# Fitting a helical minibinder to HdeA

The acid stress chaperone HdeA from Alphaproteobacteria posed a mixed chemical problem. Its binding site combined aromatic and aliphatic side chains on helices with polar loops and charges of both signs. A binder had to cover the greasy surface while leaving polar groups with either a partner or access to water.

Target sequence: MPMRNSLFVLLSLVMAAGAASAEEASVDLAGIGGRTCAYWLSSRDHRQEGTVWIYGFWSGLNYVAVSSQQDQSKANDATMIAAVEAACKGKPSRILATAAWSAYIDSSGK

Starting 74-residue minibinder: DKAAKKRIYKRALEIVKKAKERGKPENAPVYDKAIKAIEKALKDVDNDDLDDDDEDRIVQKLMYVMFKLPLNPQ

Structure prediction before any mutation:
Amino acid sequence: MPMRNSLFVLLSLVMAAGAASAEEASVDLAGIGGRTCAYWLSSRDHRQEGTVWIYGFWSGLNYVAVSSQQDQSKANDATMIAAVEAACKGKPSRILATAAWSAYIDSSGK
Amino acid sequence: DKAAKKRIYKRALEIVKKAKERGKPENAPVYDKAIKAIEKALKDVDNDDLDDDDEDRIVQKLMYVMFKLPLNPQ
């Protein structure tokens, strides 16, 4: 039984070329975090949804900080949301998660 | 808001360098790529040459490094 080498070899060559070009450094963002800042700020319901999402996201970042022996954010909830909102208002076309990340990094410094 | 951007990227650089020191050697290329991207961003901020699309790509790359590696067994 041929190892299906001709088919697998062709598939491997195509996959190798495609995999090398398709393996981009990207984050699969679930929920409202993948939407724009403008979307988050567009209504009370979106603000409430995004605020809860931000709490979970920053909690996850704190988990990463602890596991990586890095400083956690010391921001309380109100400071956290104000910082993300400020980052978002500066450029409403930003992805919410990127604004939230930037605000987190800024708050985690000494 | 040049000063704020520099502060954020300098902090991110510290974080990634520490993560590289504490991580497995096989992950070093991922950290090195992130370090180079941050260093370029800092240079571009100083030159007023960091556009918003490049900044978003750098942040997403940093999120990839920060979220992906800590969740995998070392």
């Amino acid at each position: 039984m041929p190892m299906r080498n001709s088919l697998f070899v062709l598939l491997s060559l195509v996959m190798a070329a495609g995999a090398a070009s398709a393996e981009e450094a990207s984050v699969d963002l679930a929920g409202i975090g993948g939407r724009t800042c403008a979307y988050w700020l567009s209504s009370r319901d979106h603000r409430q949804e995004g605020t809860v999402w931000i709490y979970g996201f920053w909690s996850g970042l704190n988990y990463v900080a602890v596991s990586s022996q890095q400083d956690q954010s010391k921001a309380n909830d109100a400071t956290m949301i104000a910082a993300v909102e400020a980052a978002c208002k500066g450029k409403p076309s930003r992805i919410l998660a990127t604004a939230a990340w930037s605000a987190y990094i800024d708050s985690s410094g000494k | 808001d040049k000063a704020a951007k520099k502060r954020i990227y300098k902090r991110a650089l510290e974080i990634v360098k520490k993560a590289k020191e504490r991580g497995k050697p096989e992950n070093a290329p991922v950290y090195d790529k992130a370090i180079k991207a941050i260093e370029k961003a800092l240079k571009d901020v100083d030159n007023d040459d960091l556009d918003d699309d490049d900044e978003d790509r750098i942040v997403q790359k940093l999120m990839y490094v920060m979220f992906k590696l800590p969740l995998n067994p070392q």

All structures and outcomes here were predicted by a model, not measured, and real binding may differ. Each step altered the working design, meaning the best design up to that point. Target residues are labelled as such, and all others belong to the binder.

## Helices 1 and 3 against the target's last helix

K5E+Q60V+M66Q was worth a look, because it improved predicted binding. On helix 1, Lys5 had lacked a steady partner, whereas Glu5 formed a salt bridge with target Lys91. On helix 3, Gln60 had only grazed the target, and Val60 settled against target Ser26. Met66 had rested on target Trp101 and Ile105; Gln66 instead met target Val64 and hydrogen-bonded to target Gln70 and Trp101. This step alone could not apportion the credit, and all three substitutions entered the working design.

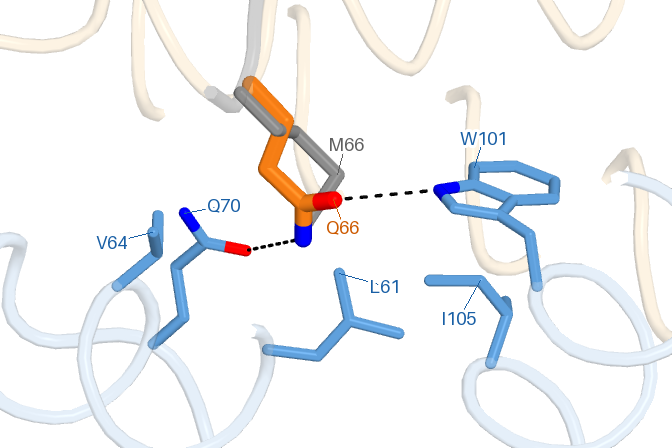
M66Q, with the old side chain in gray, the new one in orange, and target residues including Val64, Gln70 and Trp101 in blue. In every panel, a dashed line is a polar contact in that particular model; the text counts only contacts that most of the models share.

With I8E, the binder was predicted to bind far more weakly than the working design. Ile8 had lain against target Ser102, Ile105 and Asp106, and the variant could not be placed reliably. A carboxylate probably suited neither the nonpolar surface nor the neighbouring acid.

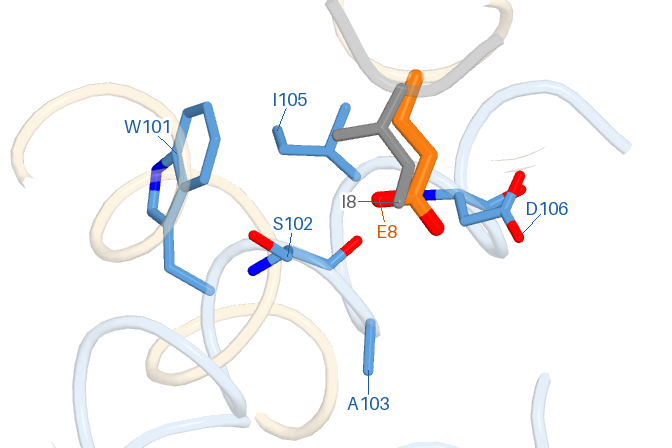
I8E laid onto the earlier design's pose, near target Trp101, Ser102, Ile105 and Asp106.

The modelled affinity conferred by R11K+A37E+L69Y exceeded that of the working design. Arg11 had paired with target Asp71. Lys11 gave up that bridge, stayed against target Ile105 and hydrogen-bonded to the backbone of target Asp106 and Ser108. Position 37, on helix 2, had no steady contact before or after, and Tyr69 lost the light touch of Leu69 on target Ser68 and Gln70. The three were carried forward together, their separate contributions unknown.

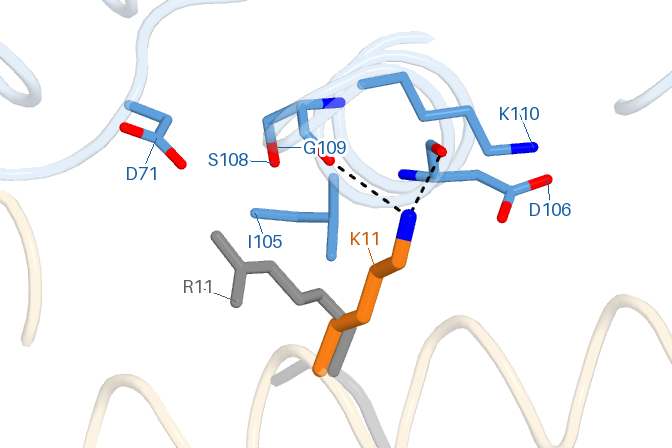
R11K beside target Asp71, Ile105, Asp106 and Ser108.

K11F merited a look, because it severely impaired computed binding. No dependable bound arrangement emerged. A phenyl ring cannot donate the hydrogen bonds that Lys11 had made to the target backbone, and its bulk may also have fitted poorly.

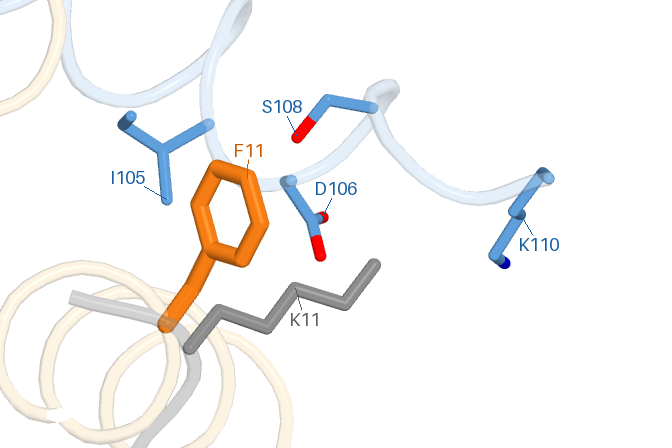
K11F laid onto the earlier design's pose, near target Ile105, Asp106 and Ser108.

## Helix 2 and the charged loops

K33V gave a binder expected to bind about as strongly as the working design. Lys33 had formed a salt bridge with target Glu23, while valine found no lasting partner. The bridge apparently added little, as is common for ion pairs exposed to water, and Lys33 stayed.

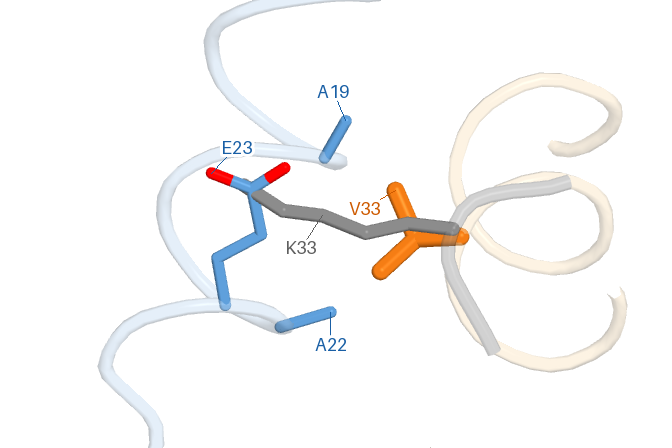
K33V near target Ala19, Ala22 and Glu23.

The predicted affinity of I15T+A34N+D56K trailed far behind that of the working design, and the variant's placement was uncertain. Ile15 had leaned on target Gln70, while Ala34 had no steady contact. Asp56 had bridged to target Arg94 and hydrogen-bonded to target Thr98 and the backbone of target Ile95. Reversing its charge plausibly caused repulsion, although the other substitutions could have contributed.

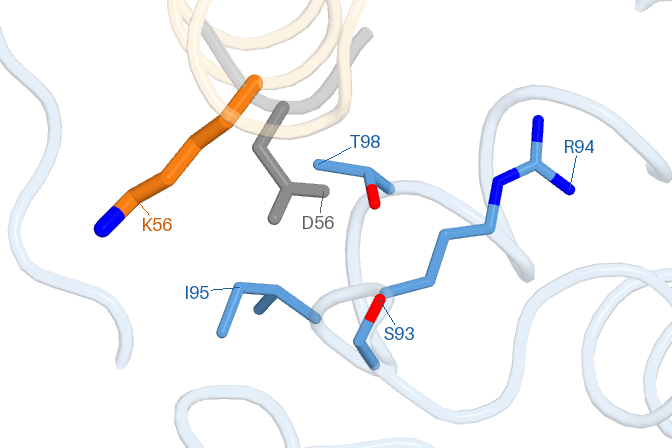
D56K beside target Ser93, Arg94, Ile95 and Thr98.

## The aromatic centre and its flanks

M63L deserved attention, because it improved modelled binding. Met63, on helix 3, had touched target Phe57 and Trp101, whereas Leu63 lay against target Val27 and Phe57. Meanwhile Ile8, Tyr9 and Ala12 gained contact with target Trp101. The shorter, branched leucine may have let helix 1 close around that ring, and it was kept.

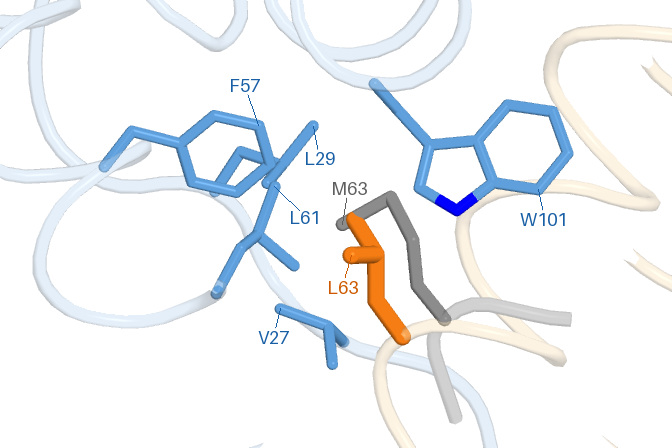
M63L among target Val27, Phe57 and Trp101.

The K33S binder was computed to bind far more weakly than the working design. Lys33 by now only brushed target Glu24, and Ser33 hydrogen-bonded to target Glu23. Elsewhere, Val60 lost its backbone hydrogen bond with target Val27 and its packing against target Leu29. Since valine had been tolerated at position 33 earlier, the local contacts did not explain so large a loss.

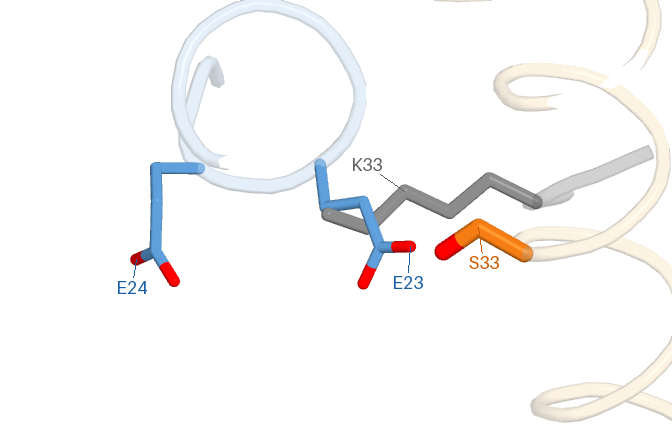
K33S near target Glu23 and Glu24.

The expected affinity with E5K fell far below that of the working design. Restoring the original lysine removed the salt bridge from position 5 to target Lys91, and although Asp52 took up that partner, it did not compensate. This reversal isolated one substitution from the first step and suggested that an acid opposite the target's lysine mattered.

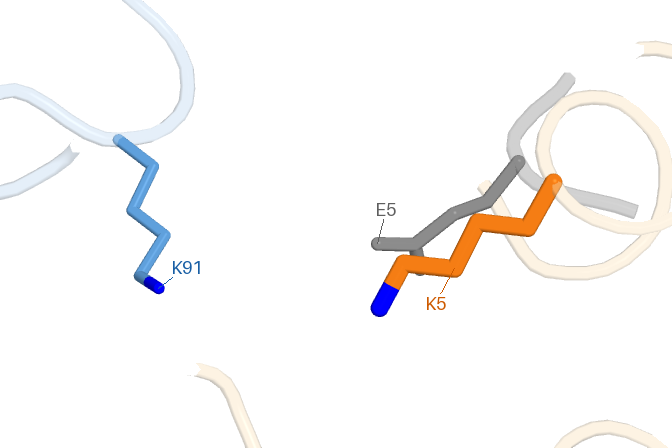
E5K beside target Lys91.

## Along helix 3

P70L was of interest, because it strengthened predicted binding. Pro70 had only skimmed target Ser67, whereas Leu70 nestled against target Ser68, and Leu63 gained contact with target Trp101. Leucine offers longer nonpolar reach and a backbone amide hydrogen that proline lacks, either of which may have helped near the helix end. It joined the working design.

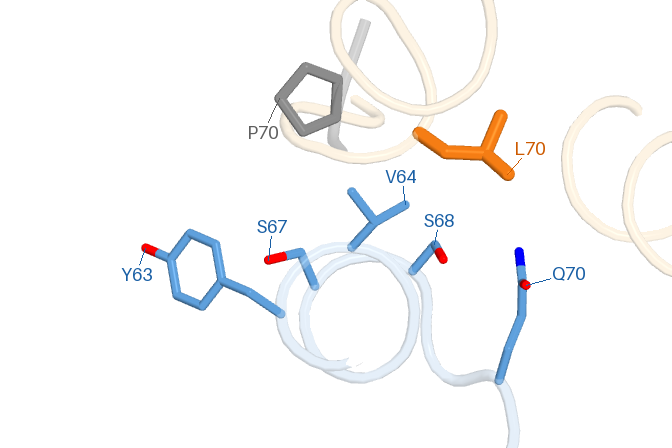
P70L near target Tyr63, Val64, Ser67 and Ser68.

With E55L, the binder was modelled as binding more weakly than the working design. Glu55 had formed salt bridges with target Lys91 and Arg94. Leu55 still touched both but could not pair with their charges, which suggested that packing alone served this basic loop less well.

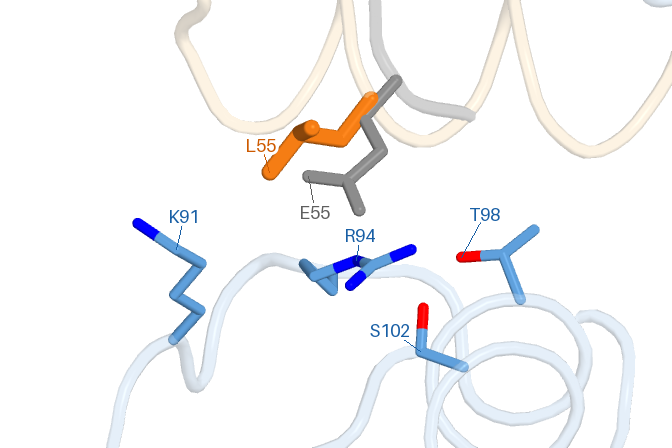
E55L beside target Lys91, Arg94 and Thr98.

The computed affinity conferred by L63M trailed that of the working design. Both side chains contacted target Phe57 and Trp101, but with methionine, Ile8 and Tyr9 lost their hold on that tryptophan. This mirrored the earlier step at position 63 and supported the inference that leucine helped through the fit of its neighbours.

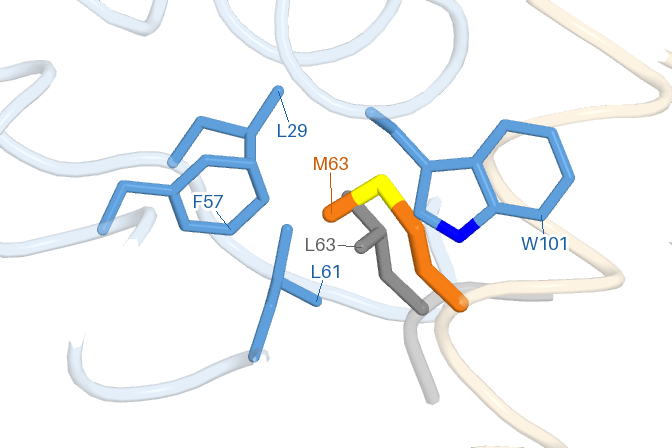
L63M among target Leu29, Phe57, Leu61 and Trp101.

## Helix 1 and the surrounding contacts

A19L was worth examining, because it improved expected binding. Ala19 had made no steady contact, and Leu19 reached only lightly toward target Val64, Ser68 and Gln70. Nearby, Lys18 came to rest on target Gln70, and Ile15 exchanged its packing there for a backbone hydrogen bond, while Leu70 left target Ser68. The benefit may therefore have been indirect. Leu19 was carried forward.

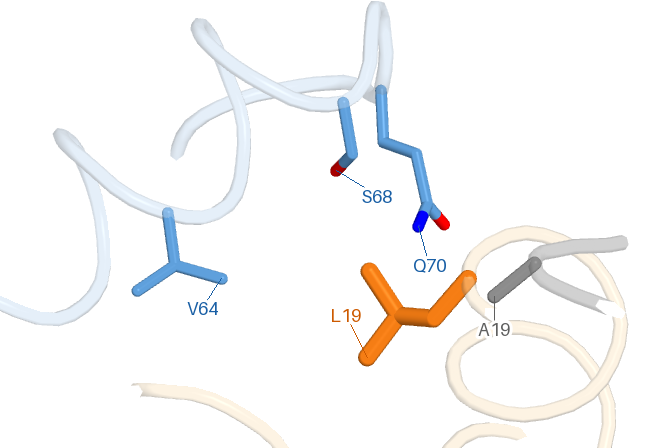
A19L near target Val64, Ser68 and Gln70.

I8H produced a binder predicted to bind far more weakly than the working design. His8 retained isoleucine's contacts with target Trp101 and Ile105 but lost those with target Ser102 and Asp106. Together with I8E, this suggested that the position suited a branched hydrocarbon better than a polar side chain, whether acidic or ring-shaped.

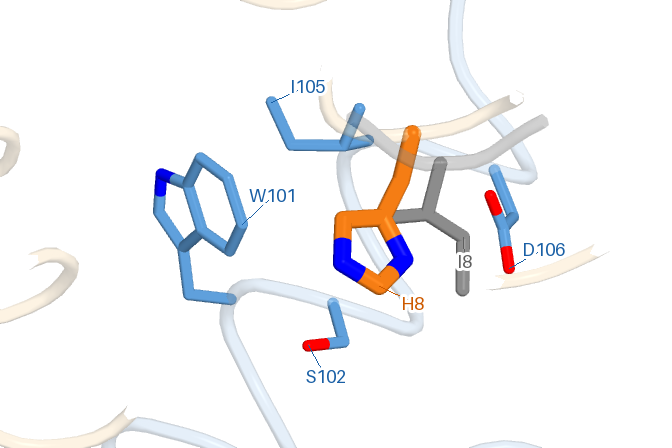
I8H beside target Trp101, Ser102, Ile105 and Asp106.

The modelled affinity of E5L+D52E+F67M lagged far behind that of the working design. Leu5 lost the bridge to target Lys91. Asp52 had lain against target Ser93 and Arg94, whereas Glu52 touched target Lys91 and hydrogen-bonded to target Ser93. Phe67 had covered target Gly60, Leu61 and Val64, of which Met67 reached only the valine. The loss agreed with the E5K result, but no single substitution could be blamed.

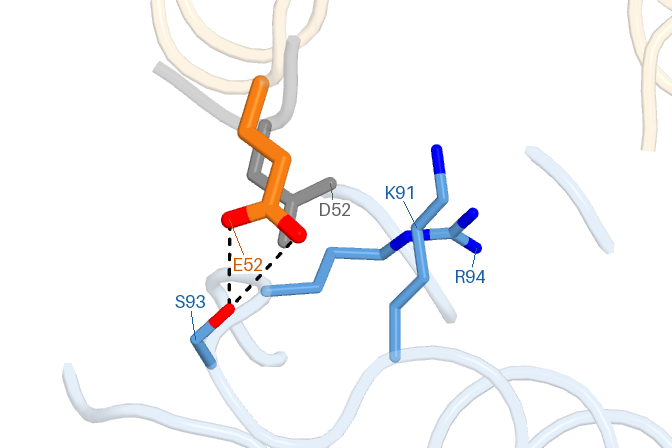
D52E beside target Lys91, Ser93 and Arg94.

E14V merited attention, because it impaired computed binding. Both glutamate and valine made only glancing contact with target Gln70, so the contacts offered no explanation. Valine's lower tendency to form helices was one possible cause.

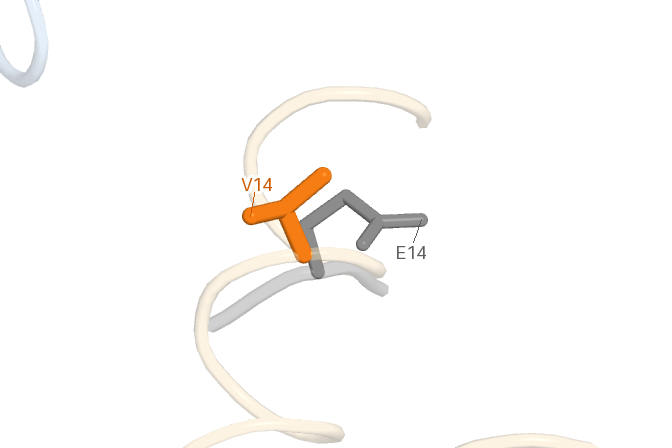
E14V, with no target residue close enough to be drawn.

The I15V binder was expected to bind about as strongly as the working design. Val15 kept the backbone hydrogen bond with target Gln70 but no longer reached target Ile105, while Lys33 gained a bridge to target Glu24. Isoleucine's extra carbon seemed to matter little, and the substitution was not adopted.

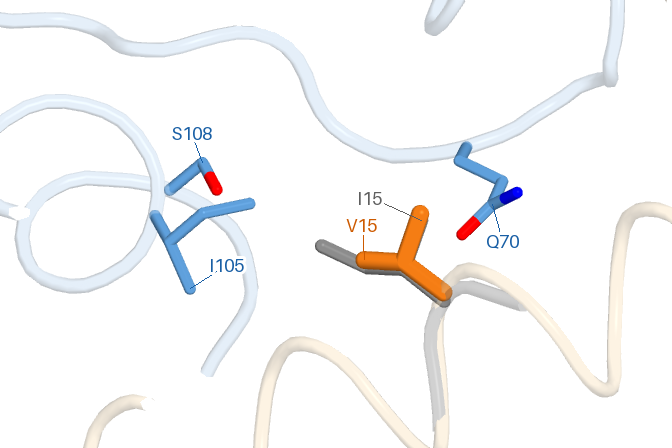
I15V near target Gln70, Ile105 and Ser108.

## The whole interface

The best design carried K5E+R11K+A19L+A37E+Q60V+M63L+M66Q+L69Y+P70L and was predicted to bind far better than the starting design, with a confidently modelled interface.

Final sequence: DKAAEKRIYKKALEIVKKLKERGKPENAPVYDKAIKEIEKALKDVDNDDLDDDDEDRIVVKLLYVQFKYLLNPQ

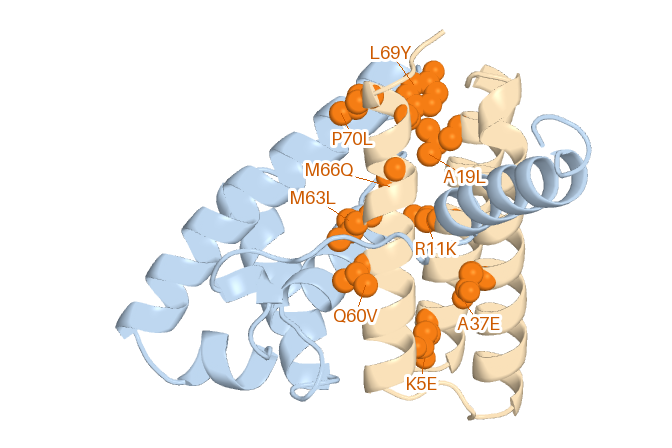
The final complex, with the target in pale blue, the binder in pale orange and side chains that differ from the start as orange spheres.

The predictions favored a nonpolar centre around target Trp101, built from Ile8, Tyr9, Ala12, Val59, Leu62 and Leu63, with Gln66 adding a hydrogen bond. Phe67 and Leu70 extended the cover toward target Val64, and Val60 lay along the loop around target Val27. Leucine was preferred to alanine at position 19, methionine at 63 and proline at 70.

Around that centre, they favored acids at positions 5 and 55 facing the target's basic loop, where Asp56 also made hydrogen bonds, and a hydrogen-bonding lysine at 11 beside target Asp106. They argued against polar side chains at 8, phenylalanine at 11 and removing acids opposite the basic loop, and, for less clear reasons, against valine at 14 and serine at 33.